# Side-chain replacements in a minibinder for a PPOX class F420-dependent enzyme

The target, a probable F420-dependent enzyme of the PPOX class from Actinomycetes: MHAGGPDFVSRVPHCMMRAMSIERGAEFAEFWAERHLCTLSTVRPDGTPHVVPVGVTLDLEAGIARVITDGASWKVKHARKAGYATVCQVDGRRWSALEGPAVVREDAESVREAERRYALRYRQPRVNSNRVVIEIQVRRVTGTV

The starting minibinder, 92 residues long: QFFDFADDENVDAVYARIARALQQALRDSRSGGRGGGLSALDLFEEYQDEFELMEQLAERAARSRSSSRSRRRRLSALYRELLALLFQAARQ

Predicted structure:
């Protein structure tokens, strides 16, 4: 549970964080487990949107959506600056968007966890020593599923 | 290195390689598809770094006040065309 030295504010005890799980039913969970091309929307410093294709993994228990990407990308700069992001996937009439506060994690443990989750939904990512993860704390869910 | 790829000739080669693969995936899906062929999503995953490079260059050029209008249009068009192929092939 607290294997390292927990930070009580940023590392809310395990039982407290689990109270923030996403509970929307089997159809939602299945849709986010299927392989789909997603988009990430971030806000540029001038307030205009930047939208790019990404892969996404959703941790239902923690309520965290993860996007792996190269640390030098504009999406990382935008997510870090704005502290907010949205991901979306569409398959015909089914669609789902996940929105919330976003942080960029660069530590090896967070990146490896994100890569592991990515490989379960998608293919094993190519090695990229500059990879980071955008973590979105899901606060709002919209969509037909 | 990923960022050693800076000149326009290298960008065209990246575009051509990925576009050819996506066009093949689109043709395969329209003719009934083959179970062993790479899907559009497989190609997006395979070429993720290259998609990110094209994204980076197009956005950098759009932000640069010193980039020529011709260069901005060219990089934007390459990225836009690549995404169009990706999303067309992914719908199939």
């Amino acid at each position: 549970m607290h294997a390292g030295g927990p930070d009580f504010v940023s590392r809310v005890p395990h039982c407290m964080m689990r109270a923030m799980s996403i509970e929307r039913g089997a159809e939602f969970a299945e849709f986010w487990a299927e392989r789909h091309l997603c988009t990430l929307s971030t806000v540029r410093p001038d307030g205009t949107p930047h939208v790019v294709p990404v892969g996404v993994t959703l941790d239902l228990e923690a309520g965290i959506a993860r996007v792996i990407t190269d640390g030098a990308s504009w999406k990382v700069k935008h997510a870090r600056k704005a502290g907010y992001a949205t991901v979306c996937q569409v398959d015909g009439r089914r669609w789902s968007a996940l929105e919330g506060p976003a942080v960029v994690r660069e530590d090896a443990e967070s990146v490896r966890e994100a890569e592991r989750r990515y490989a379960l939904r998608y293919r094993q990512p190519r090695v990229n020593s500059n990879r980071v993860v955008i973590e979105i704390q899901v606060r709002r869910v919209t969509g037909t599923v | 290195q990923f960022f050693d790829f800076a000149d326009d000739e290298n960008v065209d080669a990246v575009y051509a390689r990925i576009a050819r693969a996506l066009q093949q995936a689109l043709r395969d899906s329209r003719s009934g598809g083959r179970g062993g062929g790479l899907s559009a999503l497989d190609l997006f995953e395979e070429y993720q770094d290259e998609f990110e490079l094209m994204e980076q260059l197009a956005e950098r050029a759009a932000r640069s006040r010193s980039s020529s209008r011709s260069r901005r249009r060219r990089l934007s068009a390459l990225y836009r065309e690549l995404l169009a192929l990706l999303f067309q092939a992914a719908r199939q």

The target site has a hydrophobic patch formed by Leu37, Val52, Pro53 and Val54. Arg35, Tyr122, Arg123 and Arg126 lie toward one end, and Arg44, Trp74 and Lys75 toward the other. The binder lays its second helix across the site, while its third helix meets the patch.

All structures and changes in binding described here come from computation, not measurement. Each trial alters the current lead, the best design so far, and is compared with it.

## F44L

Q: What happens when leucine replaces binder Phe44?

A: The design is less likely to bind, by the model. Phe44, in the second helix, rests against target Leu37, Pro53 and Val54. Leucine reaches only Val54, which suggests that it is too small to cover the patch. Phe44 stays.

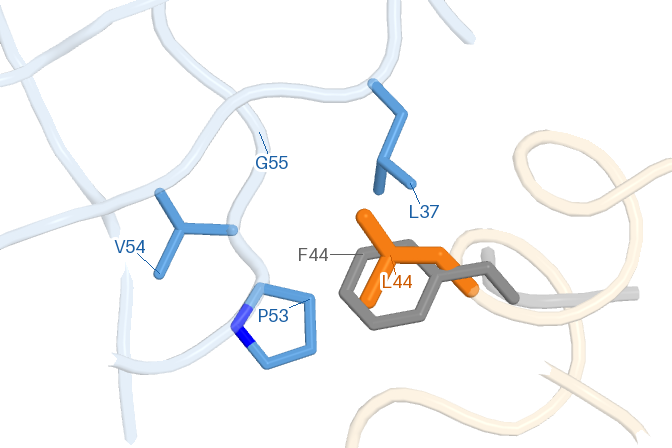
F44L beside target Leu37, Pro53 and Val54, with the old side chain gray, the new one orange and target residues blue. In every panel, a dashed line is a polar contact in that particular model; only those that persist from model to model count as bonds in the text.

## F44S, D49M and E50A

Q: How does serine at binder position 44 fare alongside methionine at 49 and alanine at 50?

A: The model makes binding far less likely and cannot place the binder reliably. The replacements remove the ring over the hydrophobic patch and both salt bridges to target Arg126. Either loss could matter, and the set is dropped.

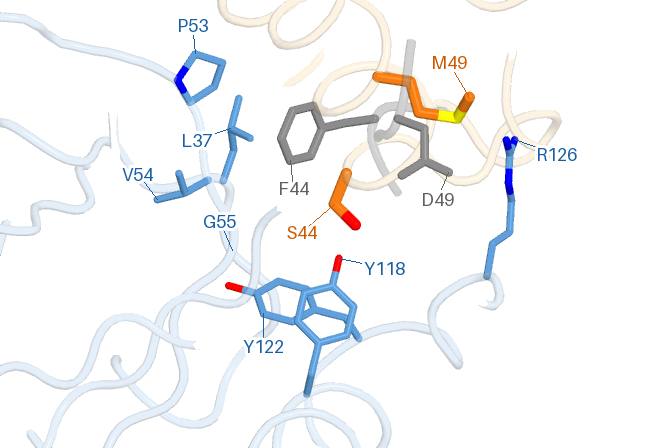
F44S and D49M, laid onto the earlier design's pose, near target Leu37, Pro53 and Arg126.

## Q56D

Q: What if binder Gln56, further along the second helix, becomes aspartate?

A: Binding is predicted to be more likely. Glutamine only leans on target Trp74, whereas aspartate also contacts Ser73 and hydrogen-bonds to the Trp74 backbone. A short carboxylate seems well suited to that backbone. This design becomes the current lead.

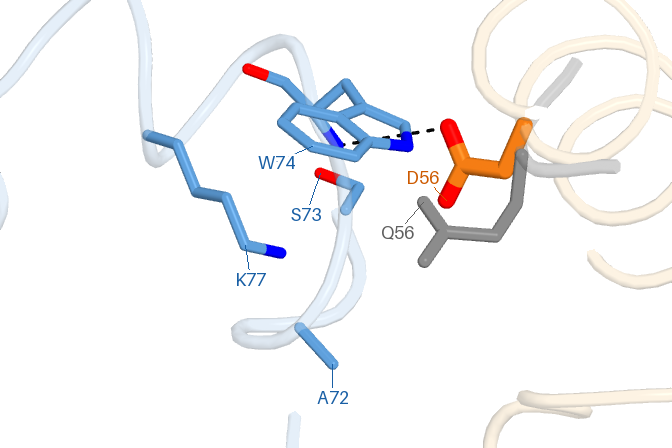
Q56D beside target Ser73 and Trp74.

## F3L, E45L and R60Q

Q: What comes of leucines at binder positions 3 and 45, with glutamine at 60?

A: By the model, this variant is more likely to bind. Leu45 gives up a salt bridge to target Arg35 and lies against Tyr118, Tyr122 and Arg123, whose rings and carbon chain plausibly suit a nonpolar neighbor. Gln60 hydrogen-bonds to target Trp74, which arginine only grazed. Binder loop position 3 has no lasting target contact either way. No single replacement can take the credit, and all three are carried forward.

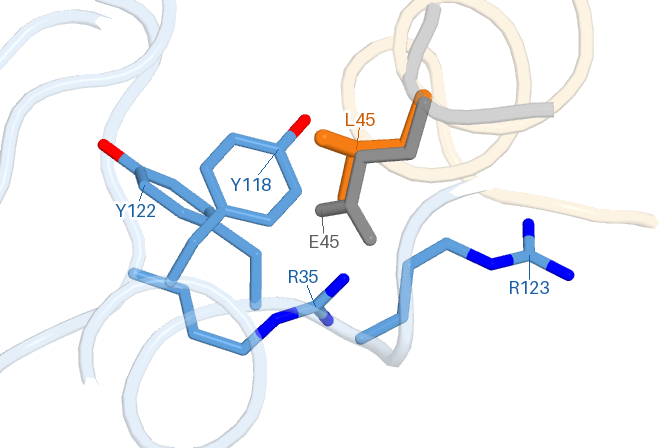
E45L among target Arg35, Tyr118, Tyr122 and Arg123.

## F2N and L83E

Q: What if binder Phe2 becomes asparagine and Leu83 becomes glutamate?

A: The modelled likelihood of binding is about the same. Loop position 2 loses a faint contact with target Asp70. In the third helix, Glu83 only brushes target Val51 and Pro53, where leucine sat against Pro53. Binder Phe87 now reaches that proline, perhaps compensating. Neither replacement is kept.

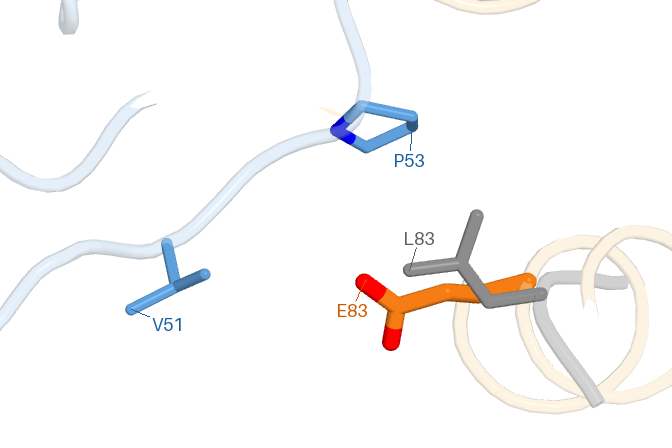
L83E near target Val51 and Pro53.

## D49Q, D56I and F87M

Q: How does the binder do with glutamine at 49, isoleucine at 56 and methionine at 87?

A: It is less likely to bind, according to the model. Gln49 trades the salt bridge with target Arg126 for a hydrogen bond to the Val127 backbone. Ile56 stays beside target Ser73 but can hydrogen-bond to Trp74 only through its own backbone. Met87 skims target Leu37, where phenylalanine covered Leu37 and Thr39. Any of these could contribute, and the current lead stands.

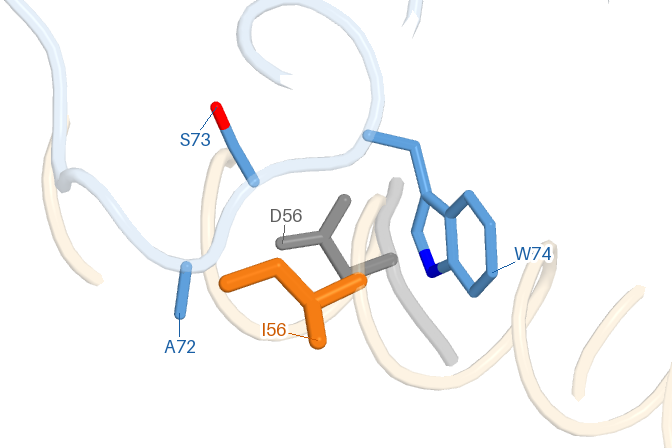
D56I beside target Ala72, Ser73 and Trp74.

## F44T, E55W and L86R

Q: What follows from threonine at binder position 44, tryptophan at 55 and arginine at 86?

A: Binding becomes far less likely in the model, and the binder shifts. Thr44 misses target Val54, Trp55 loses Val52 and the salt bridge to Lys75, and Arg86 leaves Leu37 and Pro53. Poorer cover of the patch and the lost charge pair are both plausible causes. The set is discarded.

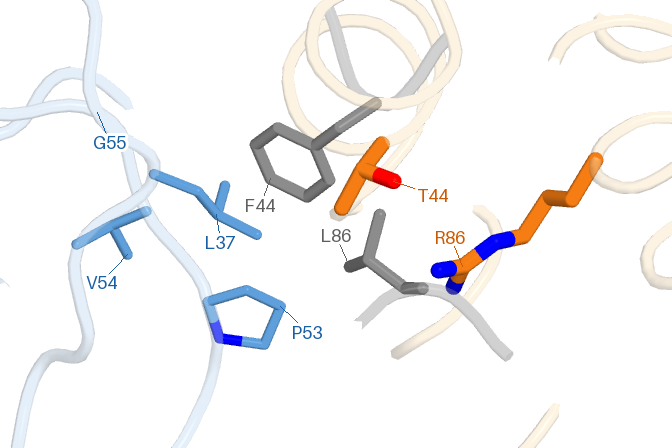
F44T and L86R near target Leu37, Pro53 and Val54.

## A62R and Y79W

Q: What if binder Ala62 becomes arginine and Tyr79 becomes tryptophan?

A: The model finds the design more likely to bind. Alanine, late in the second helix, has no stable target contact. Arginine reaches out to form a salt bridge with target Asp46 and a hydrogen bond with Thr48, although it lies against the like-charged Arg44. In the third helix, Trp79 settles on target Pro53, which tyrosine only grazed. Either or both may help, and both enter the current lead.

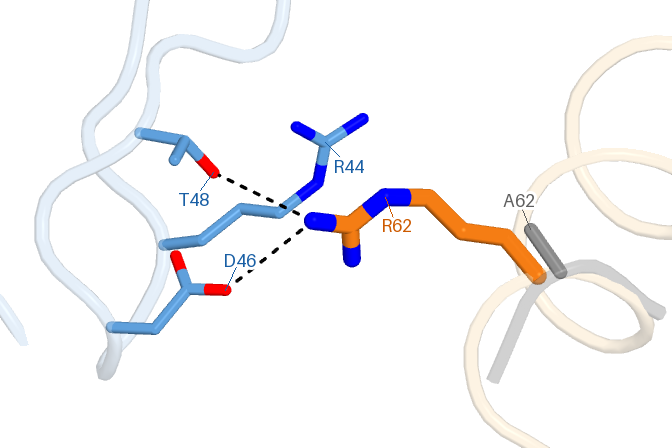
A62R beside target Arg44, Asp46 and Thr48.

## Q48E

Q: Does it matter if binder Gln48, midway along the second helix, becomes glutamate?

A: The predicted chance of binding hardly moves. Glutamate keeps the hydrogen bond to target Tyr118. Binder Asp49 and Glu50 lose their salt bridges to target Arg126, so these may be dispensable here. Gln48 is retained.

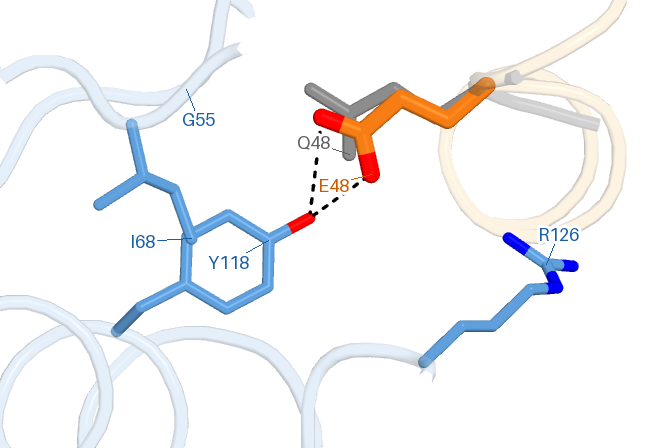
Q48E near target Ile68, Tyr118 and Arg126.

## E46K

Q: What does reversing the charge of binder Glu46 do?

A: It leaves the design about as likely to bind, by the model. Glutamate has a salt bridge to target Arg123 and a hydrogen bond from its backbone to Arg126, while lysine scarcely meets either. The contacts do not explain why this is tolerated. Glu46 stays.

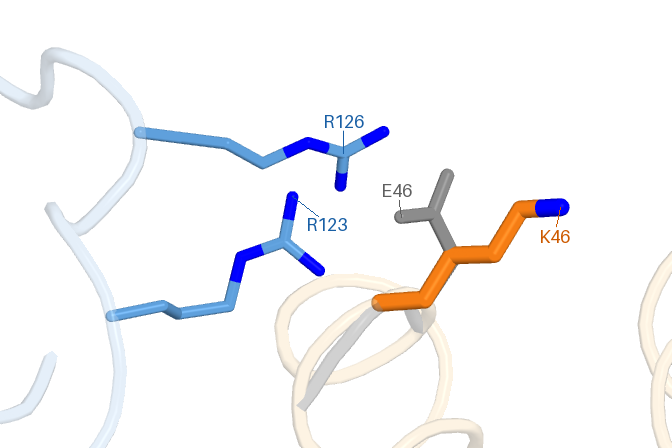
E46K beside target Arg123 and Arg126.

## R63S

Q: What happens when binder Arg63, at the end of the second helix, becomes serine?

A: The model sees no real change in the likelihood of binding. Serine still contacts target Trp74, so the long, charged side chain appears to add little. The replacement is not adopted.

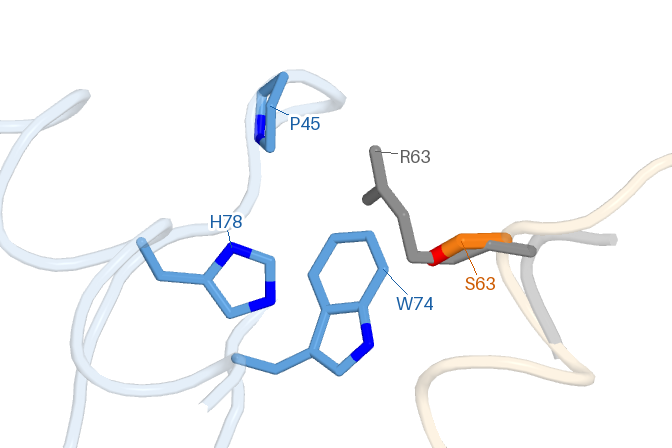
R63S near target Pro45, Trp74 and His78.

## D42N, E55Y and R62Y

Q: How does asparagine at binder position 42 fare with tyrosines at 55 and 62?

A: This variant is far less likely to bind, by the model, and it moves on the target. Asn42 has a hydrogen bond to target Arg35 in place of a salt bridge. Tyr55 loses target Val52 and Lys75 and only skims His50, while Tyr62 loses Arg44, Asp46 and Thr48. Removing charge pairs along the helix probably loosens it, though their separate roles are unresolved. None of the replacements is kept.

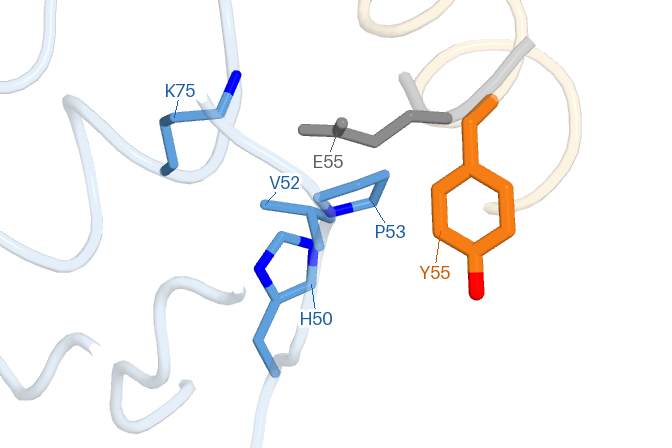
E55Y near target His50, Val52, Pro53 and Lys75.

## S64D

Q: What if binder Ser64, in the loop after the second helix, becomes aspartate?

A: Binding is predicted to be about as likely as before. Neither residue holds a contact with the target, which may explain the indifference. Ser64 remains.

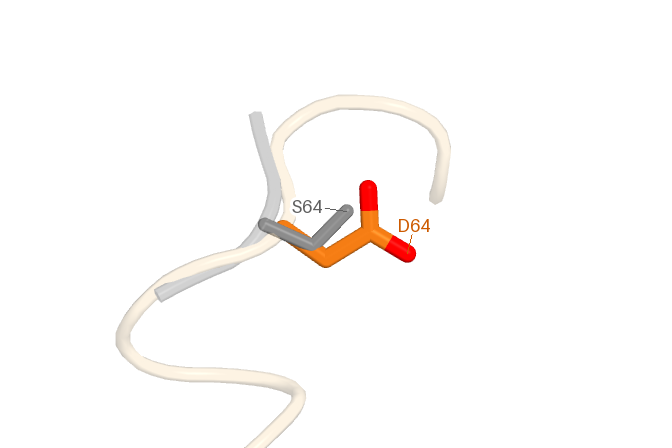
S64D, with no target residue close enough to be drawn.

## E9P, R63S and R80A

Q: What do proline at binder position 9, serine at 63 and alanine at 80 do together?

A: They leave the computed likelihood of binding essentially level. Positions 9 and 80, in the first and third helices, do not engage the target before or after, and Ser63 still meets target Trp74. The current lead is unchanged.

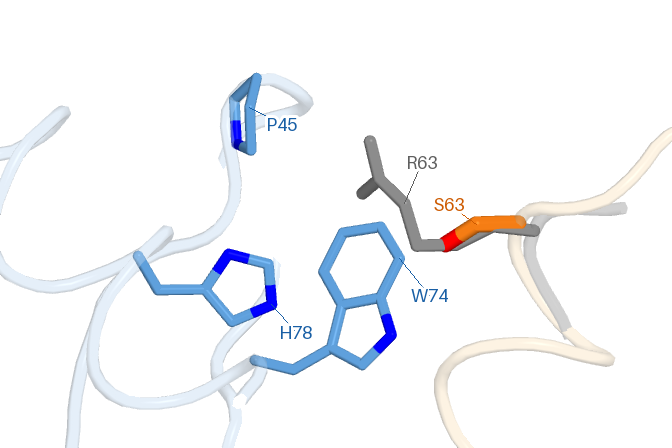
R63S beside target Pro45, Trp74 and His78.

## G35D, R63S and R91A

Q: What about aspartate at binder position 35, serine at 63 and alanine at 91?

A: By the model, the design is about equally likely to bind. Loop position 35 and third-helix position 91 have no lasting target contact in either form, and position 63 keeps touching target Trp74. The set is not carried forward.

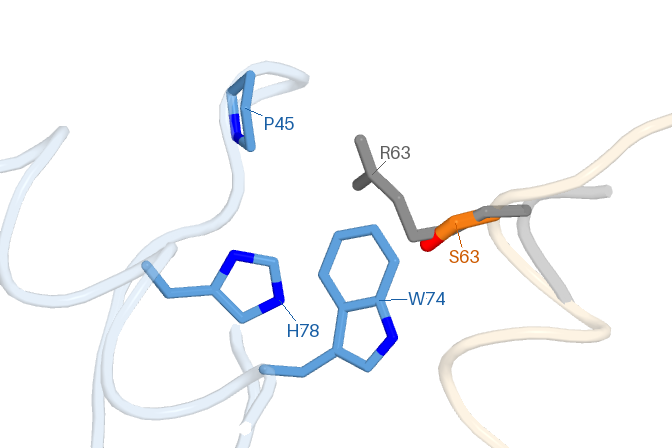
R63S with target Pro45, Trp74 and His78.

## Q48W

Q: How does tryptophan fare in place of binder Gln48?

A: The modelled chance of binding stays much the same. The hydrogen bond to target Tyr118 gives way to packing against Ile68, Tyr118 and Arg131, possibly an even trade. Gln48 stays.

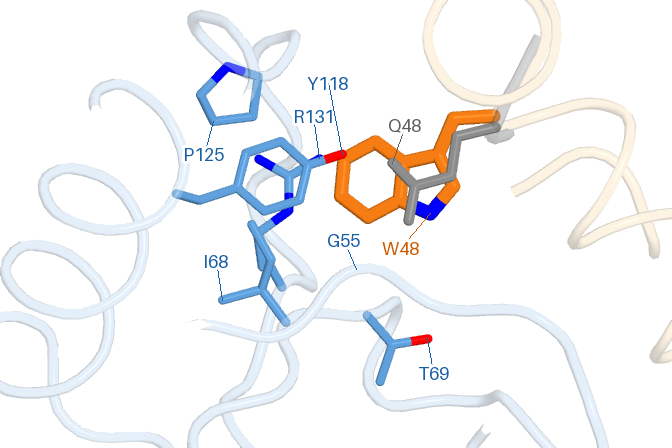
Q48W among target Ile68, Tyr118 and Arg131.

## Q56D, F3L, E45L, R60Q, A62R and Y79W together

The best design carries these six replacements and, by the model, is far more likely to bind than the starting one. Its interface is predicted with confidence.

Its sequence: QFLDFADDENVDAVYARIARALQQALRDSRSGGRGGGLSALDLFLEYQDEFELMEDLAEQARRSRSSSRSRRRRLSALWRELLALLFQAARQ

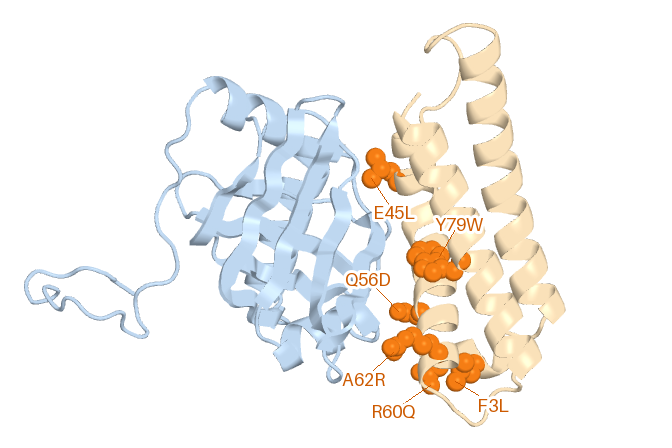
The final complex, with the target pale blue, the binder pale orange and side chains that differ from the start as orange spheres.

## What this target wants from a binder

The predictions favor broad hydrophobic cover of the patch around target Leu37 and Pro53. Binder position 44 prefers phenylalanine to leucine, and Trp79, Leu83, Leu86 and Phe87 complete the cover. Binder Leu41 and Leu45 add nonpolar contact around target Tyr122.

Among polar residues, the clearest predicted preference is for binder Asp56 against the backbone of target Trp74. The favored design also pairs binder Glu55 with target Lys75, Gln60 with Trp74, Arg62 with Asp46 and Asp42 with Arg35, though these positions change only in combinations. Binder positions 46, 48, 63 and 83 tolerate the replacements tried, and changes away from the interface show no benefit of their own.

The predictions argue against shrinking binder Phe44. They also disfavor combinations that put polar residues at 44 or 86, or that exchange the charged side chains at 55 and 62 for bulky aromatic ones.